# Fitting a nanobody to a bacterial cyclophilin-like domain

How can a nanobody cover exposed aromatic rings and small greasy side chains without stranding the polar groups among them? That is the problem at this site on a bacterial cyclophilin TM1367-like domain-containing protein. Every structure and binding effect described here comes from computation, not measurement.

Target sequence: MPTPIRIVIKNLTLRAELNDSETAQAIASALPIESKANWWGDEIYFSTSVACDPAADARAEFEVGELGYWPPANAFCIFYGPTPISNGGKPKMANRGNPIGWVSDDTEKLHKLNKAATVRVELDQPEEEVSDGDC

Starting nanobody: EVQLVESGGGLVQAGGSLRLFCAASGFTPGVFLDAWLRQAPGKRREWVALILDEPYTWYADSVKDRFTISRDNAKNTVSLQMNSLKPEDTAIYFCARLVFDEGFLWGQGTQVTVSS

Computed backbone of the complex, before any changes:
């Protein structure tokens, strides 16, 4: 079951979805996540508390706007362009990672971020679901 | 703290071989990868090869099947075996270690010159 999320980096908020994979749903269950963002080319990544093995569909090549999970460091990965080892412009991980979803918004604003930022990932829920009167 | 020192560069005829070594001075905690990069005259620095634990390796297409990266964890060294060298392989070769959550450590480079 796809899970709508928000990814917040400094003042930038991106809407995204986690897919139905075991890895993505383990991440969804651990939200919210706050961590220090890291960059590797046009990839933002950060550690999580979620430990998962490489999935059966783990792969090295990803697409612009795709989300990945990198098991060696329990890392959530956001691809928005080539990494240093990319061929032909497609994002590429160092080895293999689990596909976990997609950014829904345009990723072009990510190219303008300064490095050294906190990232936060949280469920993307409508405001009416959090009203004081309903609980 | 951790420093990377390259050695093994030099002059070699086309078709020859060289082995580069990179020694890391100290313990690197956490997850990291080791890599070799090179910079030829008039060109940007490019990634040549990398290695992770459980050795996953990657090679640039231009060196695939000719170069082999390896790591000796007991000696805390990374090496690059370069076979069938071509004049186009002439460059300064840099050892690098990318430490998760900390960034890059770089060596100062070693010159490799392949004469035709």
């Amino acid at each position: 079951m796809p899970t709508p999320i928000r990814i917040v980096i400094k003042n930038l908020t991106l809407r995204a979805e986690l897919n139905d994979s075991e890895t993505a749903q383990a991440i969804a269950s651990a939200l919210p996540i706050e961590s220090k963002a890291n960059w590797w080319g046009d990839e933002i990544y950060f550690s999580t508390s979620v430990a998962c093995d490489p999935a059966a569909d783990a792969r090295a090549e990803f697409e612009v706007g795709e989300l990945g999970y990198w098991p060696p460091a329990n890392a959530f990965c956001i691809f928005y362009g080539p990494t240093p080892i990319s061929n032909g412009g497609k994002p590429k991980m160092a080895n293999r990672g689990n596909p976990i979803g997609w950014v829904s918004d345009d990723t072009e604003k990510l190219h303008k971020l300064n490095k050294a930022a906190t990232v936060r990932v949280e469920l993307d829920q409508p405001e009416e679901e959090v009203s004081d009167g309903d609980c | 703290e951790v420093q990377l020192v390259e050695s093994g560069g030099g002059l070699v005829q086309a078709g020859g071989s060289l082995r580069l070594f990179c020694a890391a001075s100290g313990f690197t905690p956490g997850v990291f990868l080791d890599a070799w990069l090179r910079q030829a005259p008039g060109k940007r620095r490019e990634w040549v090869a990398l290695i992770l634990d459980e050795p996953y390796t990657w090679y640039a297409d231009s060196v695939k099947d000719r170069f082999t990266i390896s790591r000796d964890n007991a000696k805390n060294t990374v090496s690059l075996q370069m076979n069938s060298l071509k004049p186009e392989d002439t460059a300064i070769y840099f050892c690098a270690r990318l430490v998760f959550d900390e960034g890059f450590l770089w060596g100062q480079g070693t010159q490799v010159t392949v004469s035709s």

Numbering runs sequentially along each chain, without an antibody numbering scheme. Every replacement is in the nanobody, and each variant is compared with the parent sequence, meaning the best design so far.

## L50R

L50 in CDR2 rests against the target's W40 and I85. What happens with arginine here?

The replacement is predicted to diminish binding sharply, and no reliable pose emerges. A charge is probably costly to bury between these nonpolar side chains.

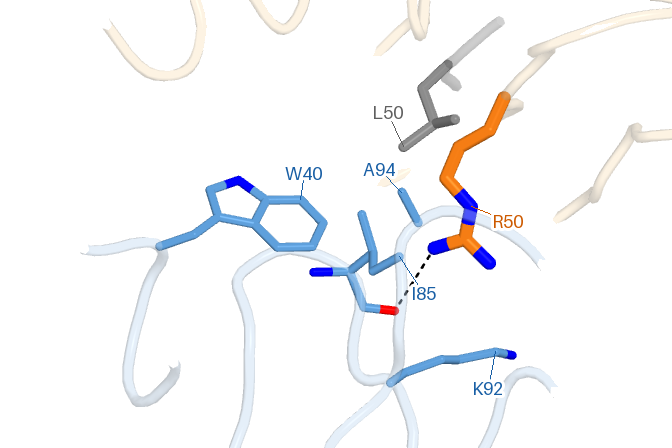
L50R near target W40, I85, K92 and A94, with the old side chain gray, the new one orange and target residues blue. Only one of the repeated predictions is pictured each time, with dashes for its possible hydrogen bonds; a bond that most other predictions lack is treated as absent in the text.

## L33I and W58F

L33 in CDR1 grazes target A94, while W58 in CDR2 lies against target I85. How do a leucine isomer and a smaller aromatic fare?

Together they are expected to hurt badly, leaving the pose uncertain. Both remain hydrophobic, so shape may matter, though neither can be blamed individually.

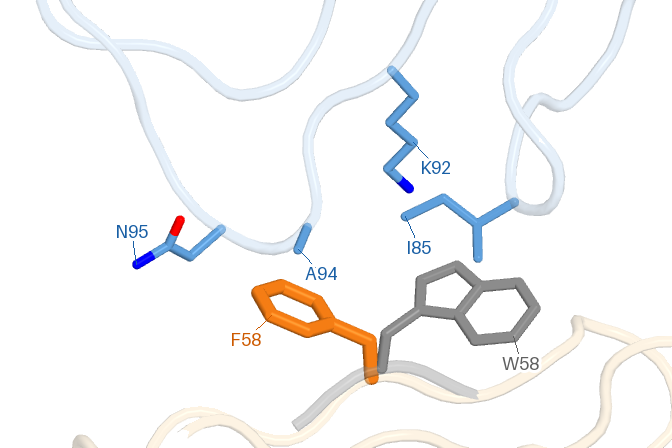
W58F, overlaid on the parent's pose, near target I85, K92, A94 and N95.

## L98V and D101G

In CDR3, L98 touches target W40 and D101 hydrogen-bonds to target N38. What does shrinking both do?

This variant is predicted to diminish binding and has no dependable pose. Valine's shorter reach or glycine's missing carboxylate could be responsible.

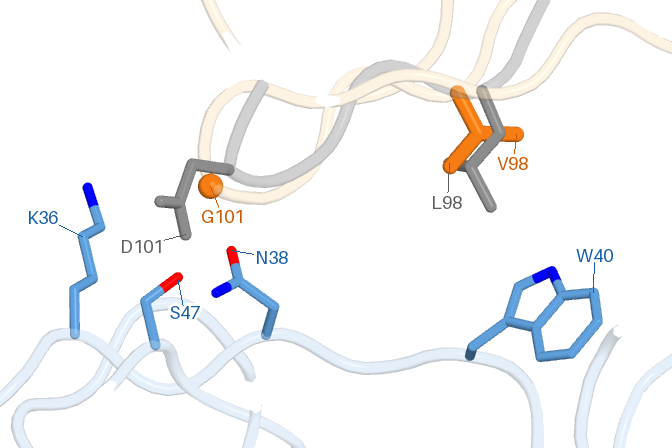
L98V and D101G near target K36, N38, W40 and S47.

## L33A

L33 only brushes target A94. What follows from trimming it to alanine?

The replacement is expected to hurt greatly, and the nanobody cannot be placed with confidence. So faint a contact does not explain this; leucine may help support CDR1.

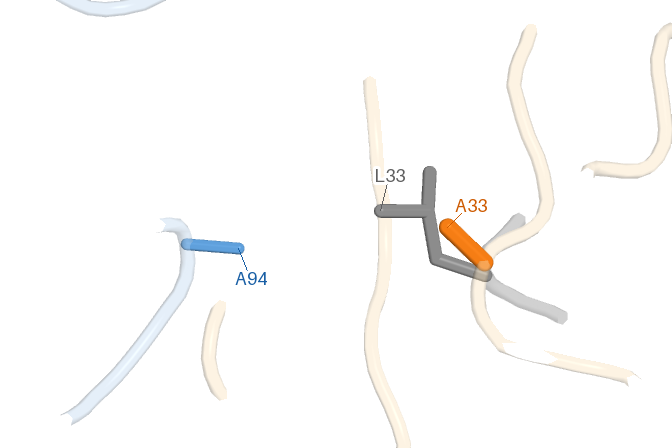
L33A beside target A94.

## W58I and D101I

W58 covers target I85, and D101 bonds to target N38. How does isoleucine serve at both positions?

A steep drop in binding is predicted, with no trustworthy pose. The pair removes both a broad ring and a hydrogen-bond acceptor, and either loss might matter.

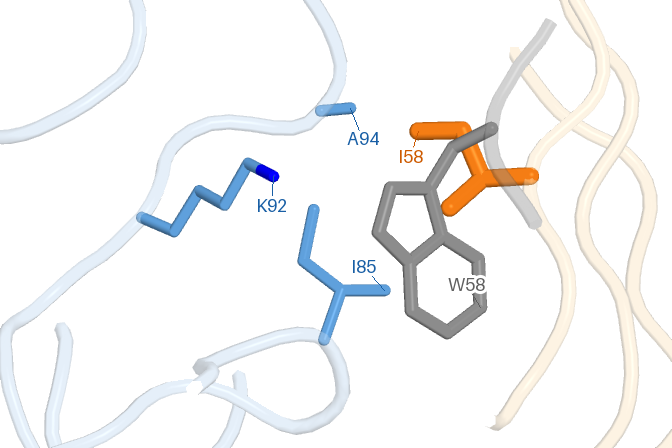
W58I near target I85, K92 and A94.

## L98E and F104Y

The CDR3 residues L98 and F104 both meet target W40. What is the effect of adding a carboxylate and a hydroxyl?

The combination is expected to hurt severely and leaves the pose unresolved. These groups may give up water without finding partners beside the indole, but their effects cannot be separated.

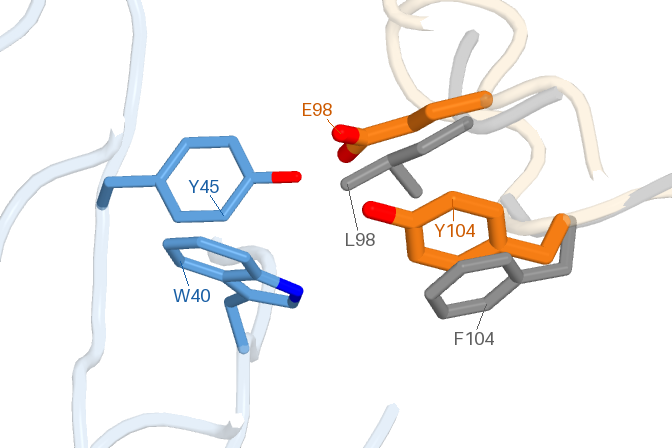
L98E and F104Y, overlaid on the parent's pose, near target W40 and Y45.

## Y56R

Y56 in CDR2 lies against target A94 and N95 and hydrogen-bonds to the backbone of A94. How does arginine, another donor, compare?

It is predicted to diminish binding greatly, with no credible pose. A flexible, charged chain probably substitutes poorly for a flat ring, especially near target R96.

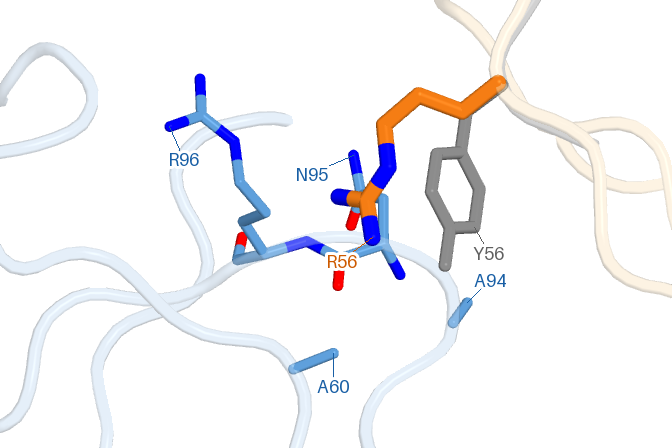
Y56R, overlaid on the parent's pose, near target A60, A94, N95 and R96.

## L52F and Y56L

In CDR2, L52 touches target W70 and N95, while Y56 meets target A94 and N95. What if the ring and the leucine trade places?

The exchange is expected to hurt considerably, and no firm pose results. Crowding at 52 and lost ring contact at 56 are both possible causes.

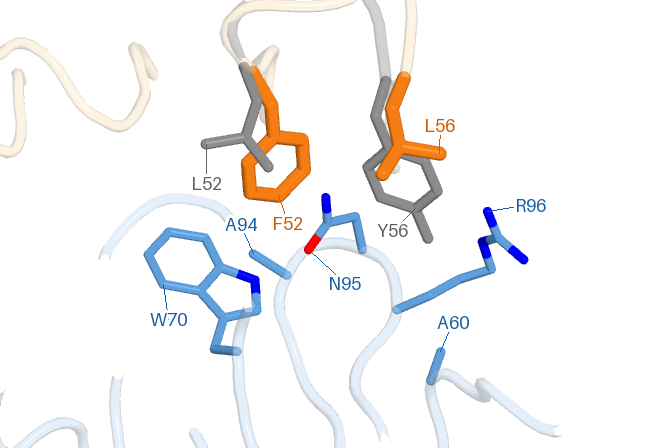
L52F and Y56L, overlaid on the parent's pose, near target A60, W70, A94, N95 and R96.

## L98G

L98 leans on target W40. What happens without its side chain?

Glycine is predicted to diminish binding, and the pose becomes doubtful. It likely leaves a gap and loosens CDR3.

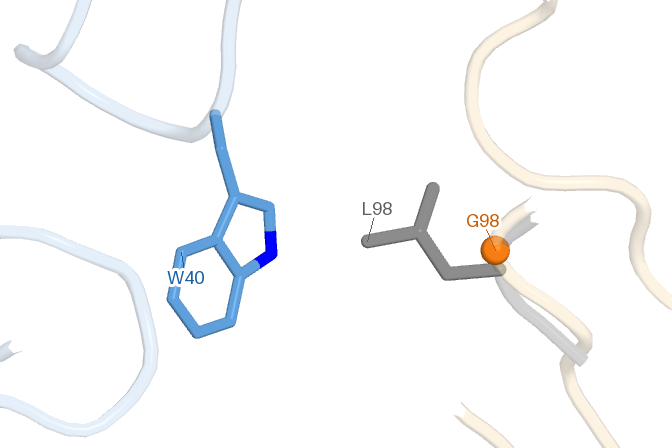
L98G beside target W40.

## Y56H

Y56 offers target A94 and N95 a ring, and the A94 backbone a hydrogen bond. How does histidine do?

It is expected to hurt, and no convincing pose appears. Its smaller, more polar ring may cover this patch less well.

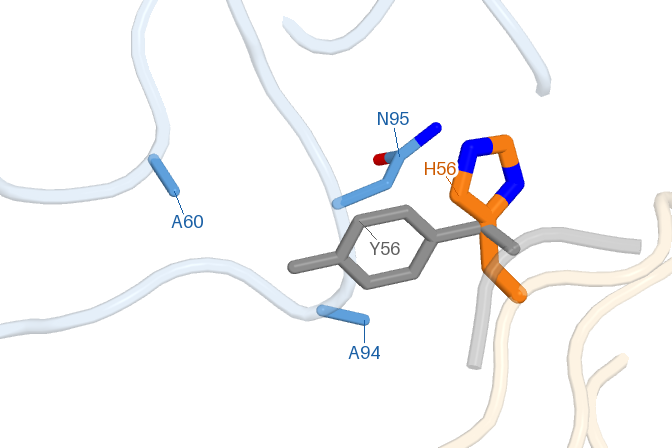
Y56H near target A60, A94 and N95.

## F100E

F100 in CDR3 contacts target Y45, F46, S47, A73 and A75. What does glutamate do here?

It is predicted to diminish binding, without a well-defined pose. This uncharged patch probably offers little compensation for burying a carboxylate.

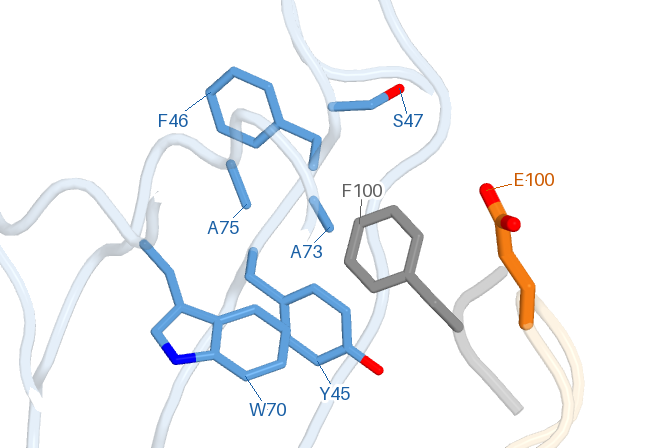
F100E, overlaid on the parent's pose, near target Y45, F46, S47, W70, A73 and A75.

## Y56F and L98H

Y56 rests on target A94 and N95, bonding to the A94 backbone, and L98 touches target W40. What comes of removing the hydroxyl at 56 and placing histidine at 98?

The pair is predicted to boost binding and becomes the parent sequence. F56 keeps the packing without the hydrogen bond, while H98 trades W40 for packing and a hydrogen bond with target Y45. Nanobody L33 now engages target W70 and A94, and L52 reaches target P72. Nanobody V31 leaves target W70 and A73, and F100 leaves Y45. The new bond may contribute, but neither replacement is tested alone.

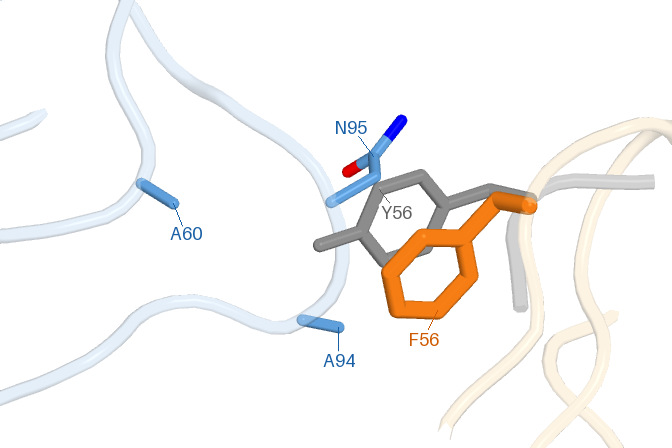
Y56F near target A60, A94 and N95.

## F32Q

F32 in CDR1 has no lasting contact with the target. What difference does glutamine make?

It is expected to help and is carried forward. Q32 also lacks steady contacts, while nanobody L33 loses target A94 and L52 loses target P72. The contacts do not explain the gain; a polar residue may simply suit this loop position.

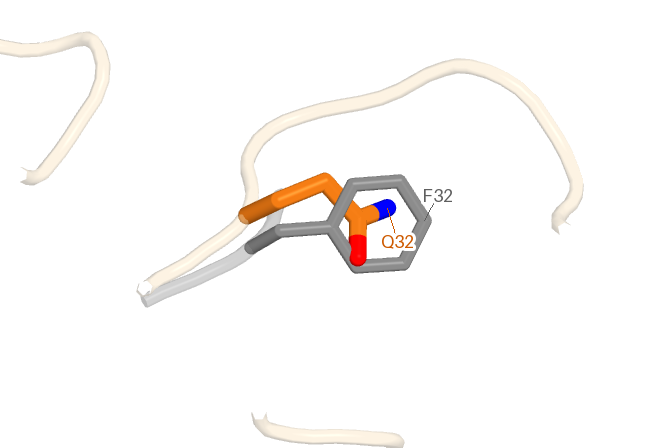
F32Q, with no target residue close enough to be drawn.

## L52V

L52 now rests on target N95. How does the shorter valine compare?

Predicted binding is essentially unchanged, so the parent sequence stays. V52 touches target W70 and N95, and nanobody Q32 meets target W70, P72 and A73, but nanobody E102 loses its salt bridge to target K36. These changes may offset one another.

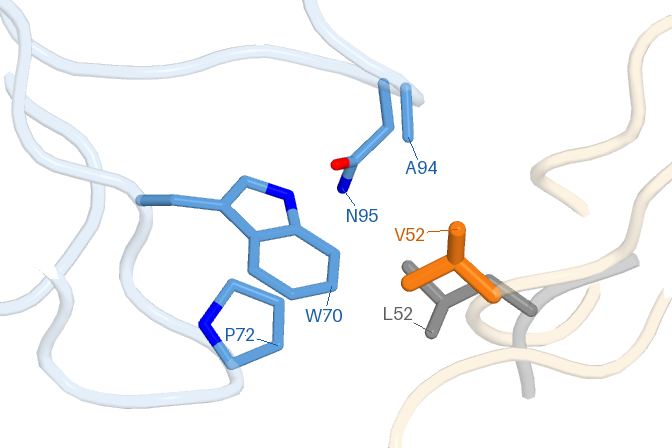
L52V near target W70, P72, A94 and N95.

## E102Y and F104Y

In CDR3, E102 forms a salt bridge with target K36, and F104 lies against target W40. What do two tyrosines bring?

They are expected to hurt badly, leaving no reliable pose. The charge pair cannot form, and the hydroxyl at 104 may fit poorly. F104Y has now appeared in two large predicted losses, though never alone.

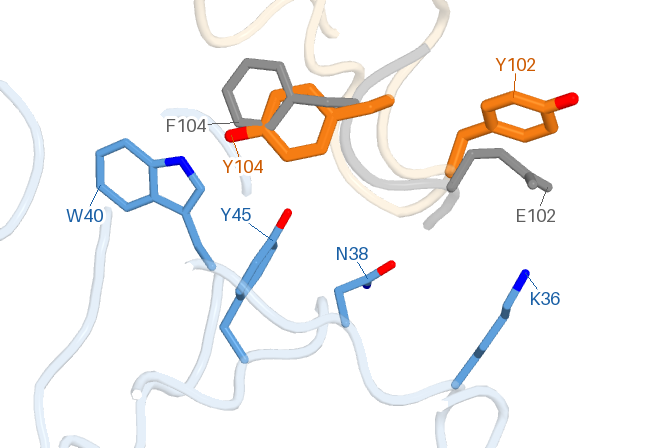
E102Y and F104Y, overlaid on the parent's pose, near target K36, N38, W40 and Y45.

## F100S

In the parent sequence, F100 touches only target A73. What is the effect of serine?

The replacement is predicted to boost binding and is kept. S100 makes no persistent contact, but nanobody Q32 settles against target W70, P72 and A73. Nanobody L50 releases target W40 and I85, and the E102 salt bridge to target K36 disappears. Removing the ring may make room for CDR1 without introducing the charge that glutamate brought to an earlier parent.

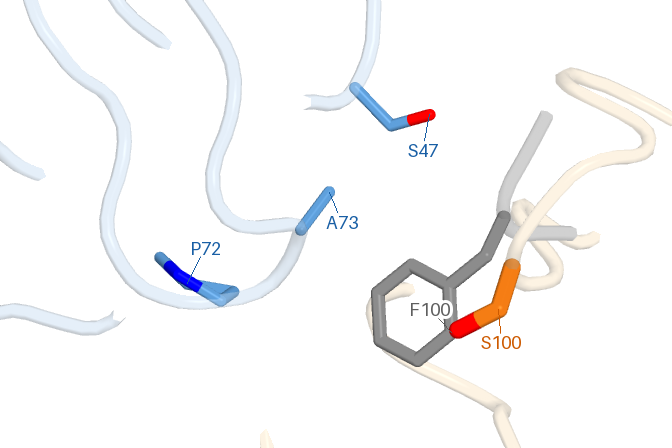
F100S near target S47, P72 and A73.

## L50D and L52F

L50 now skims target I85 and A94, while L52 contacts target W70 and N95. How do aspartate and phenylalanine fare together?

They are predicted to diminish binding sharply. The pose shifts: D50 hydrogen-bonds to target N95, and F52 meets target P54, P71 and P72. Nanobody L33, W47 and H98 gain target P72, A94 and W70, respectively. However, nanobody Q32 loses W70, framework W47 loses target P84, and nanobody E54 loses its hydrogen bond to N95. Either charge or bulk may force a poorer fit.

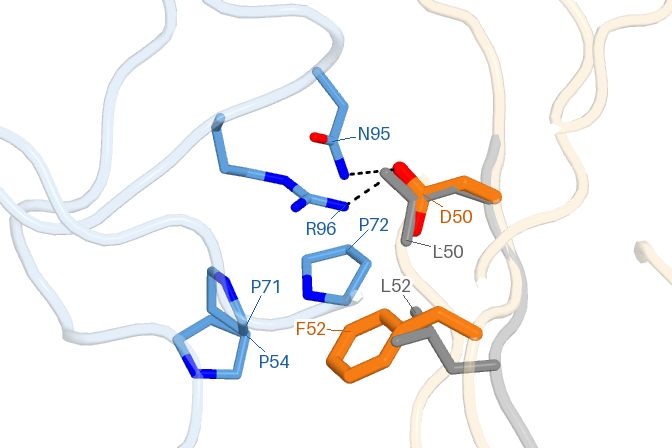
L50D and L52F near target P54, P71, P72, N95 and R96, with the old binder overlaid on the new pose.

## F56M

F56 covers target A94 and N95. How does methionine, similarly nonpolar, compare?

It is expected to hurt, so F56 stays. M56 retains only N95. Nanobody L50 regains target W40 and I85, and L52 reaches A94, but L33 loses target W70. A rigid ring apparently fits better than a flexible chain.

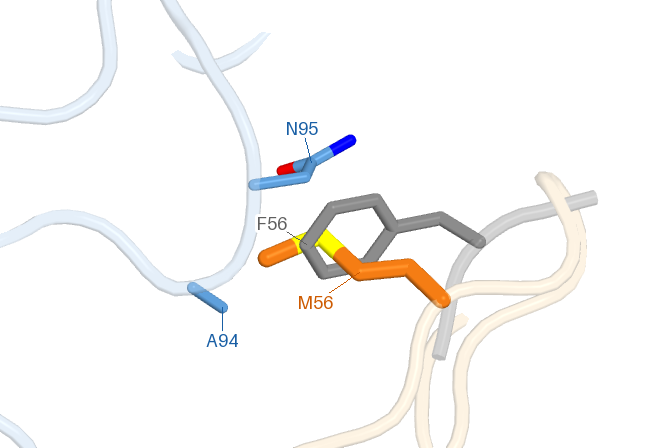
F56M beside target A94 and N95.

## What this target wants from a binder

The best design carries F32Q, Y56F, L98H and F100S. Together they are predicted to boost binding greatly over the start, with a confidently modelled interface.

Final nanobody: EVQLVESGGGLVQAGGSLRLFCAASGFTPGVQLDAWLRQAPGKRREWVALILDEPFTWYADSVKDRFTISRDNAKNTVSLQMNSLKPEDTAIYFCARHVSDEGFLWGQGTQVTVSS

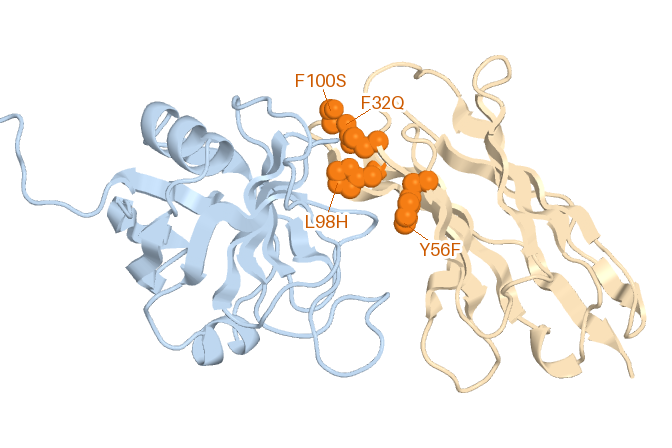
The whole final complex, with the target pale blue, the binder pale orange and side chains that differ from the start as orange spheres.

The predictions favor aromatic cover for the target's nonpolar patches: nanobody W47 on W40 and P84, F104 on W40, W58 on I85, and F56 on A94 and N95. Position 56 seems to need a six-membered ring more than a hydrogen bond. Around target W70, they favor nanobody L33, leucine or valine at 52, and Q32, which also meets target P72 and A73.

Polar groups appear to suit places with a partner. Nanobody H98 hydrogen-bonds to target Y45, while nanobody E54 bonds to target N95 and forms a salt bridge with R96. At 100, small, neutral serine is favored despite making no steady contact.

The predictions disfavor arginine at 50 or 56, histidine or methionine at 56, glutamate at 100, alanine at 33 and glycine at 98. L50D, L52F, F104Y and smaller residues at 58 also warrant caution, although they appear only in paired replacements.